The target is an IclR helix-turn-helix domain-containing protein from Actinomadura.

Target sequence: MASEKQSMVRSLQRGLQLMNAVGEQGPVHAKQLARHTGVPLATVYHLLRTLLHDRYVVRLGDGSYVLGPALHAAHGGSTRYAVAAMDAKRCEI

Starting antibody Fv, numbered sequentially along each chain: VH: QVQLQQSGPELVRPGVSVKISCKGSGYTGTDYGFHWVKQSHAESLEWIGVIEVADRKTNYNQKFKDKATMTVDISSSTAYLELARLTSEDSAIYYCARSMISTLLFDYWGQGTLVTVSS VL: DIVMTQTPKFLLVSAGDKVTITCKASQSVTKFLTWYQQKPGQSPKLLIYYGKYRYTGVPDRFTGSGYGTDFTFTISTVQAEDLAVYFCQQIVGYPYTFGGGTKVEIK

The two are predicted to dock like this:
């Protein structure tokens, strides 16, 4: 039971949680991400550093985060469906 | 005060190579890349590629992969663009620009380096 | 490569006019479109990023909008100092391609 939970890669799971939260709530600040996901704020900053490095998120001038271009690039010709659905909610503003 | 200072104009003959420099100052750290952009005339900007300072990883526009070589000297924050086997089609202004990993924005640009290939 | 088609190529306007420039991408760039100003003899200057955000120090008369393939750049009340070539650029994927530019002249 405890070993089954430890077979998941926890940092990857948390990174995916952050990506989902940024997509849902962006533009969003790190404190808001910590509150939404339940991930400790210090861990949020560490994971954001990786996500920034690989362009899965980008930072706005006010320090908030939005999804970066890496998902669109990785999805190729079908990215229009997945990434556009996530970002389309933000486009209207 | 962030500045990118490029090397001076080059007047060269066809067939030779030229190496342009771009020295960054007024900032610290290595979490950025140097981009190179070719301007053949007032309404023509072409992205040549990027070199990431921290690990020297490069990404080239396929159009320039056999023409351009990008390098960086991390200790001096200086990027280099080498253009090989020059022809008149290589005559242009070449810009360097910085992009921070966190934003991907070309926020600072060098003054440009004019390369003239005379027949 | 993502082709960026920028229109019009040239505008001759009077001071105080509204300028509208469009940029169309051959495939979606989501929000990752940048607008630059290049005054005569100068390097490009970043004006608008991620389709709509003004860069630091850029006057309010410069605005951007759009998402996906269709983007618009507007100068609400053009001034003599706005004489320049304007470029769009996508930064969603390599190579980071530019539009063909729009030259704006003031009568």

Every structure and outcome here comes from computation, and none from a binding experiment.

We begin with light-chain K52V/Y53R/V92D, which is predicted to be deleterious. In the starting design, light-chain Y53 rests on target L60 and V92 on target P69 and H72, while K52 has no steady partner. The variant cannot be placed reliably. Putting charges at two packing positions may be the cost, though we cannot separate the mutations.

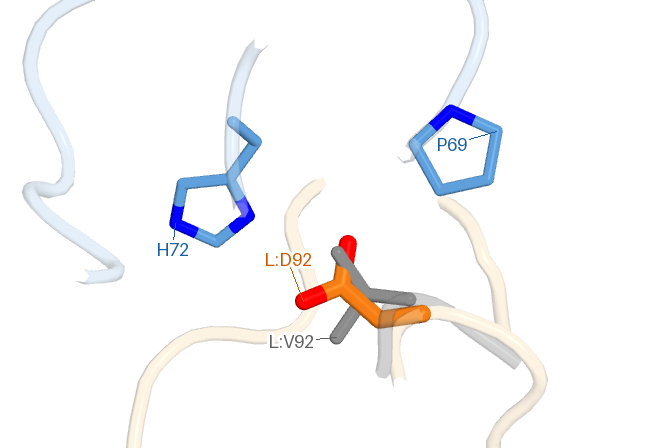
Light-chain V92D beside target P69 and H72, with the old side chain gray, the new one orange and target residues blue. Each close-up shows one of several predicted models, with close polar atoms joined by dashes; only those that persist from model to model count as bonds in the text.

Light-chain F32Y/Y53E is also predicted to be deleterious, and its binding mode is uncertain. F32, in CDR-L1, normally lies against target V58, G68 and P69. That largely nonpolar patch may not welcome a hydroxyl, and glutamate seems a poor partner for target L60.

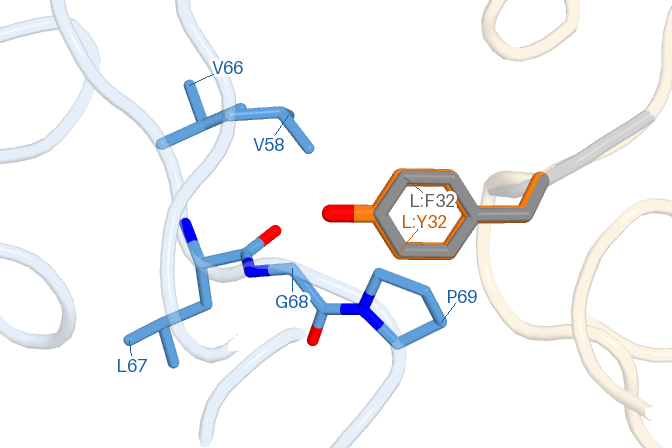
Light-chain F32Y, overlaid on the earlier pose, with target V58, V66, L67, G68 and P69.

Heavy-chain A54E with light-chain K31R is predicted to be beneficial. The glutamate grazes target H53, where alanine had no steady contact. The arginine keeps lysine's packing on target V66 but loses its hydrogen bond to the L67 backbone. These contacts do not clearly explain the gain. Both mutations carry forward in the best design so far.

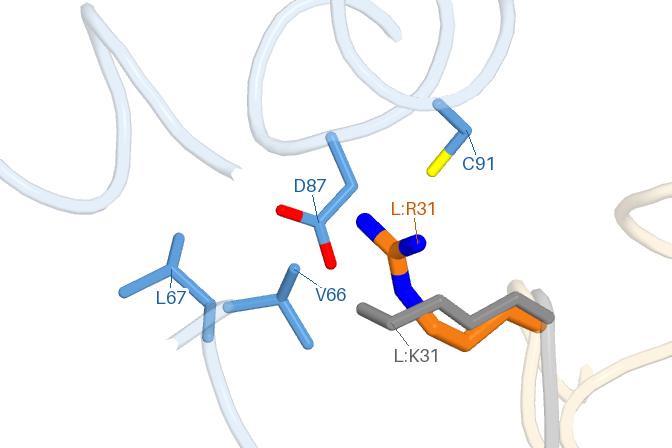
Light-chain K31R with target V66, L67, D87 and C91.

For heavy-chain S102V with light-chain Y96I, the prediction is strongly deleterious, with no dependable pose. Heavy-chain S102, in CDR-H3, sits against target L52 and forms a backbone hydrogen bond with R59, while light-chain Y96 only brushes target R55. A branched valine might crowd that backbone pairing, but either mutation could be responsible.

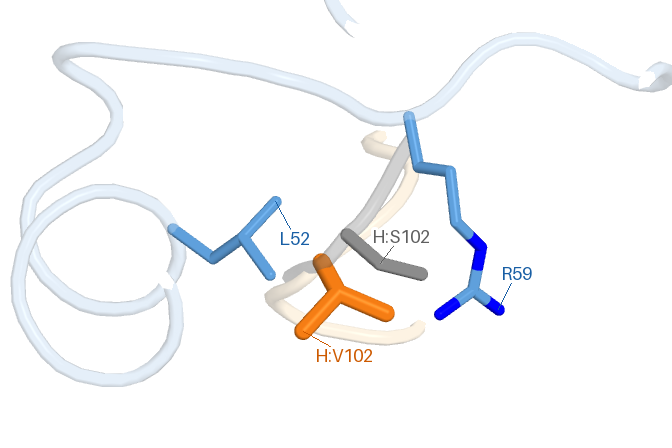
Heavy-chain S102V beside target L52 and R59.

Light-chain Y49F/Y94D is predicted to be strongly deleterious. The two tyrosines touch target G61 and R55, respectively, only lightly, yet the variant has no settled placement. Framework residue Y49 did hydrogen-bond to the G61 backbone in the starting design, so its hydroxyl may matter.

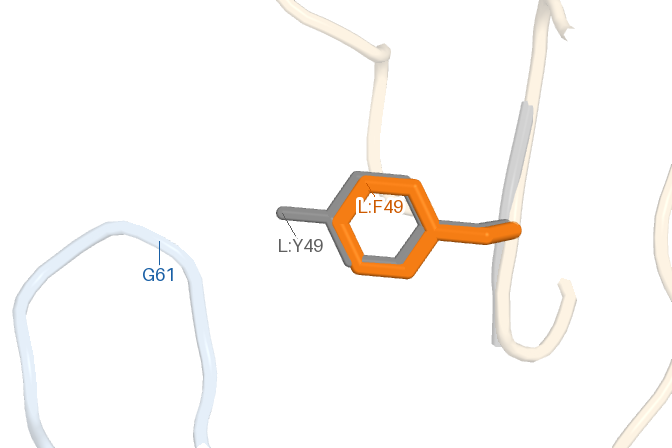
Light-chain Y49F, laid onto the earlier pose, near target G61.

Light-chain Y53W, on its own, is predicted to be beneficial. Where tyrosine packed only on target L60, tryptophan extends from CDR-L2 across L60, G61 and D62. The pose shifts, costing heavy-chain S102 its backbone bond to target R59 and heavy-chain L104 its packing on target V58 and P69. The broader ring apparently outweighs those losses, and we keep it.

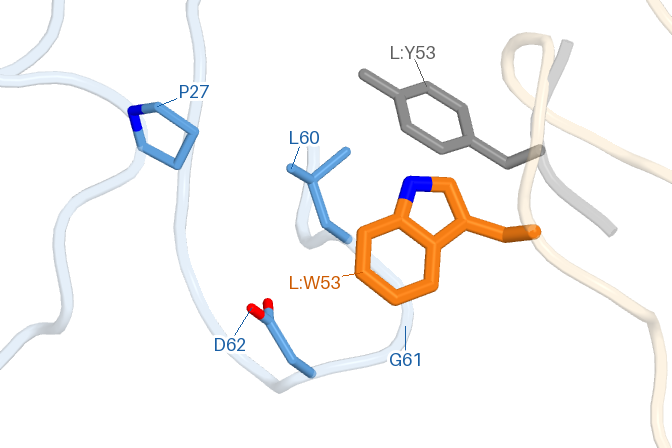
Light-chain Y53W with target P27, L60, G61 and D62.

At the same position, light-chain W53S is predicted to be strongly deleterious. With a small polar serine replacing the ring that covered target L60 through D62, no convincing complex emerges. This single mutation supports the idea that the site needs a broad packing surface.

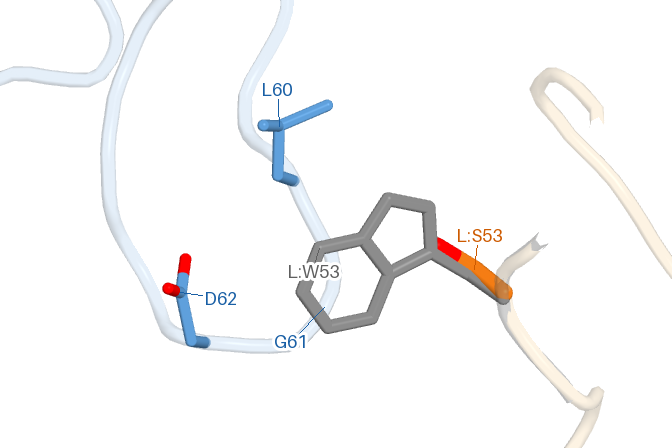
Light-chain W53S, superimposed on the earlier pose, with target L60, G61 and D62.

Light-chain T30L/G93S is predicted to be beneficial. T30 had leaned on target H72, whereas neither new residue has a steady target contact. The pose moves again, but the contacts offer no explanation for the gain. This variant becomes the best design so far.

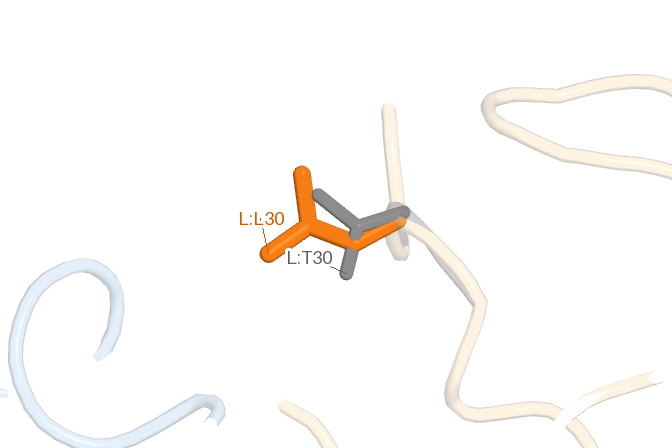
Light-chain T30L, with the old binder laid onto the new pose and no target residue close enough to draw.

A strongly deleterious effect is predicted for light-chain F32V/Y49L/V92P, whose position on the target is unresolved. It removes the F32 ring from target V58, G68 and P69, and the Y49 ring from beside target G61. It also replaces the valine on target H72 with a backbone-restricting proline. Any of these could unsettle the interface.

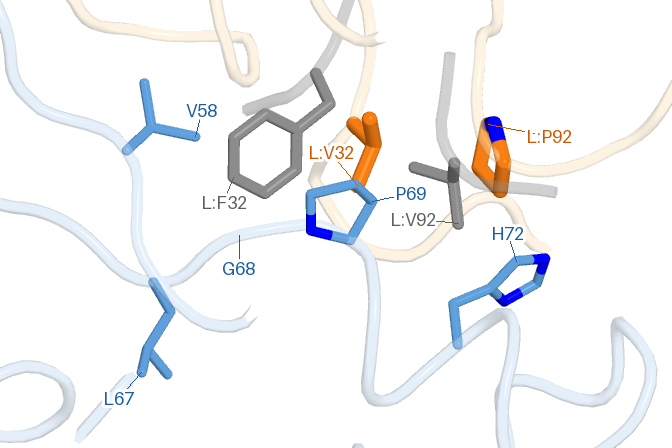
Light-chain F32V and V92P with target V58, L67, G68, P69 and H72.

Heavy-chain L104Q with light-chain Y50L is predicted to be strongly deleterious. Glutamine still lies against target R55, and leucine reaches target L60 as well as V58. Light-chain V92 gains packing on target P69, and light-chain Y96 a hydrogen bond to target R55. However, heavy-chain I101 loses its backbone hydrogen bond to R55. That loss may matter; added contacts evidently do not guarantee a better design.

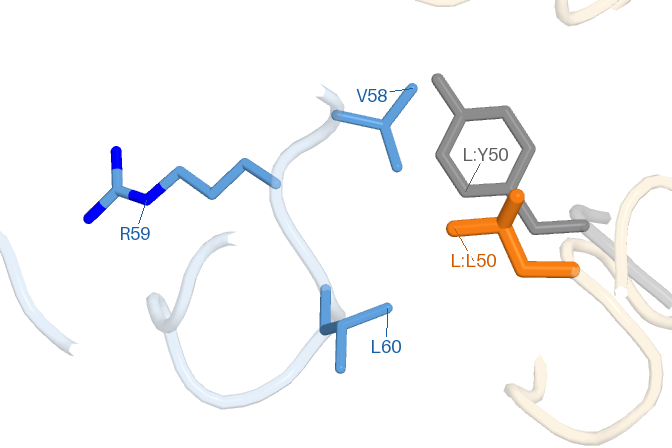
Light-chain Y50L beside target V58, R59 and L60.

Heavy-chain S102D/L104I is likewise predicted to be strongly deleterious, leaving no trustworthy pose. S102 had packed on target L52, and L104 on target R55. A charge beside the leucine, or altered branching beside the arginine, could disturb the fit of CDR-H3.

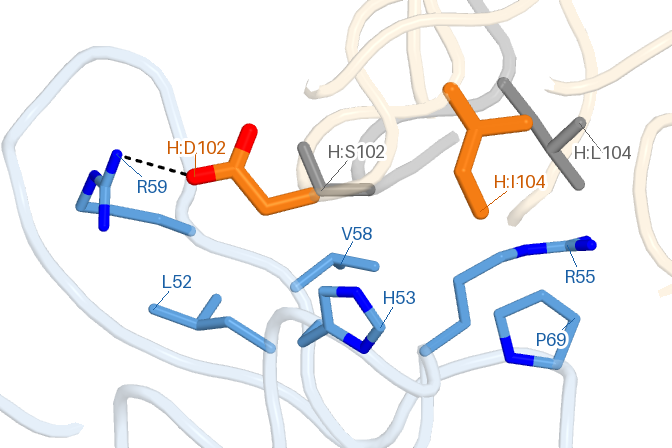
Heavy-chain S102D and L104I with target L52, H53, R55, V58, R59 and P69.

The single mutation light-chain V92S is predicted to be deleterious. Valine sits firmly against target H72, while serine merely skims P69, H72 and A73. Neighboring light-chain S93 picks up packing on target A73, but this apparently cannot replace valine's nonpolar bulk.

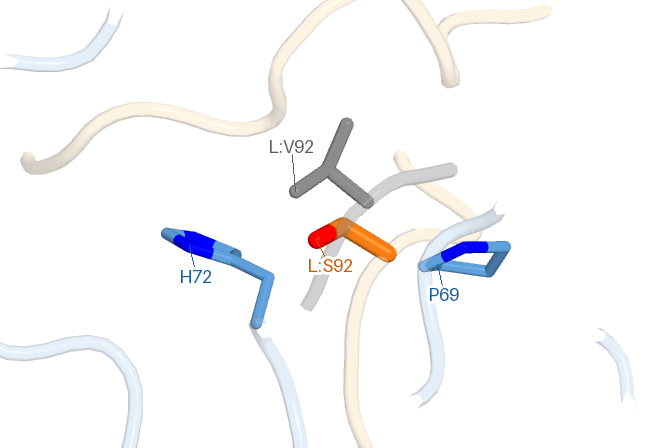
Light-chain V92S near target P69 and H72.

Light-chain R31K/I91M is predicted to be strongly deleterious, and cannot be positioned with confidence. R31 had packed on target V66, with I91 just grazing target P69. Lysine at position 31 was compatible with the starting pose, so the methionine or the changed surroundings may be involved.

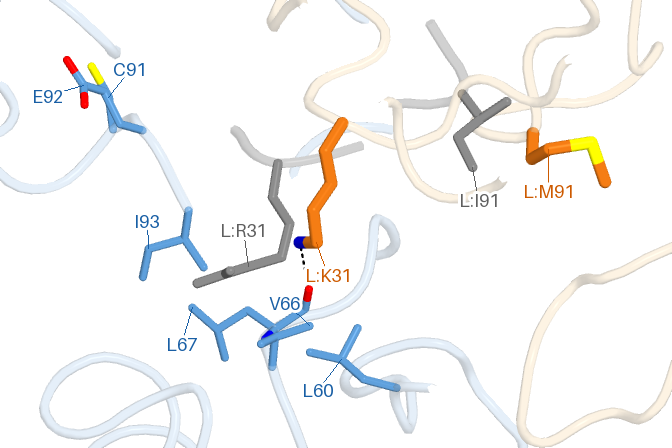
Light-chain R31K and I91M with target L60, V66, L67, C91, E92 and I93.

Heavy-chain G33A is predicted to be neutral. Neither glycine nor alanine at this CDR-H1 position steadily touches the target, although light-chain Y50 gains packing on target L60. The methyl group seems tolerated, and the best design so far stays unchanged.

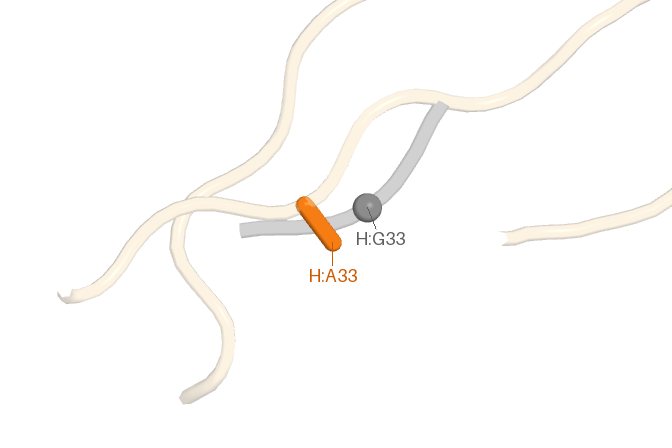
Heavy-chain G33A, with no target residue near enough to draw.

Heavy-chain S102E with light-chain Q27I/Y49W is predicted to be strongly deleterious. In a shifted pose, the glutamate keeps the contact with target L52 and restores the backbone bond to R59. The isoleucine reaches target G77, and the tryptophan covers target L60 and G61. Heavy-chain D31 gains a salt bridge with target R49, and heavy-chain L104 regains target V58 and P69.

Against that, light-chain R31 leaves target V66, light-chain Y50 leaves target V58, and heavy-chain I101 again loses its backbone bond to target R55. These contacts may be worth more than the ones gained.

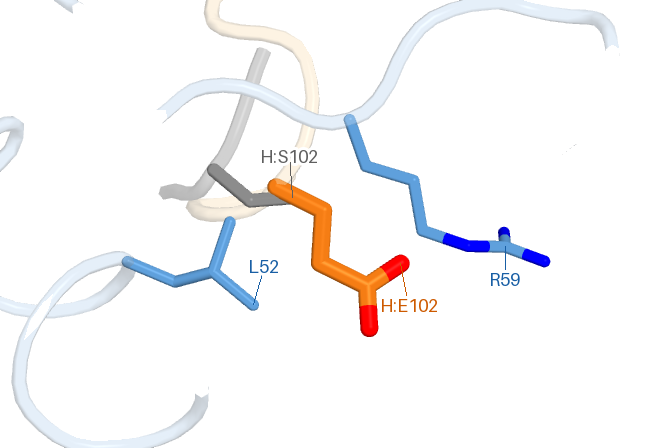
Heavy-chain S102E with target L52 and R59, the old binder laid onto the new pose.

Heavy-chain Y32Q/G33A with light-chain Y94L is predicted to be beneficial, and is kept. None of these positions steadily contacts the target before or after, but the pose adjusts and light-chain Y50 adds packing on target L60. G33A alone gave that contact and was neutral, so the benefit probably involves the other mutations, perhaps through loop shape.

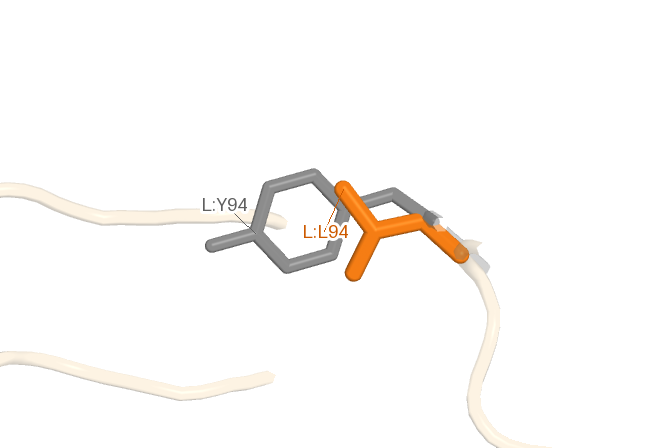
Light-chain Y94L, with no target residue within drawing range.

That variant is the best overall, carrying heavy-chain Y32Q/G33A/A54E and light-chain T30L/K31R/Y53W/G93S/Y94L. It is predicted to be much better than the start, with moderate confidence in its modelled interface.

Final sequences: VH: QVQLQQSGPELVRPGVSVKISCKGSGYTGTDQAFHWVKQSHAESLEWIGVIEVEDRKTNYNQKFKDKATMTVDISSSTAYLELARLTSEDSAIYYCARSMISTLLFDYWGQGTLVTVSS VL: DIVMTQTPKFLLVSAGDKVTITCKASQSVLRFLTWYQQKPGQSPKLLIYYGKWRYTGVPDRFTGSGYGTDFTFTISTVQAEDLAVYFCQQIVSLPYTFGGGTKVEIK

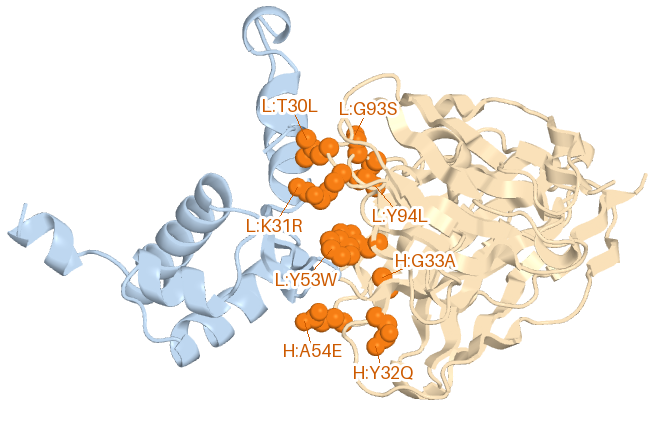
The whole final complex, with the target pale blue, the binder pale orange and side chains that differ from the start as orange spheres.

So what does this target want? The predictions favor aromatic cover over its strand and adjoining loops: light-chain W53 across target L60, G61 and D62, Y50 on target V58 and L60, and F32 on target V58, G68 and P69. Alongside these, they favor a long side chain at light-chain 31 against target V66, and nonpolar valine at light-chain 92 against target H72. Positions 53 and 92 have the clearest support, because each was mutated alone.

On the heavy chain, the favored arrangement has I101 and a small S102 against target H53, E54 hydrogen-bonded to that histidine, and L104 along target R55. The I101 backbone bond to R55 looks worth preserving.

The predictions argue against serine at light-chain 53 or 92 and, less directly, against charges there. Variants altering light-chain F32, Y49 or Y50, or heavy-chain S102 or L104, also fare poorly, though always with other mutations present. Finally, they discourage giving up established contacts simply to collect new ones.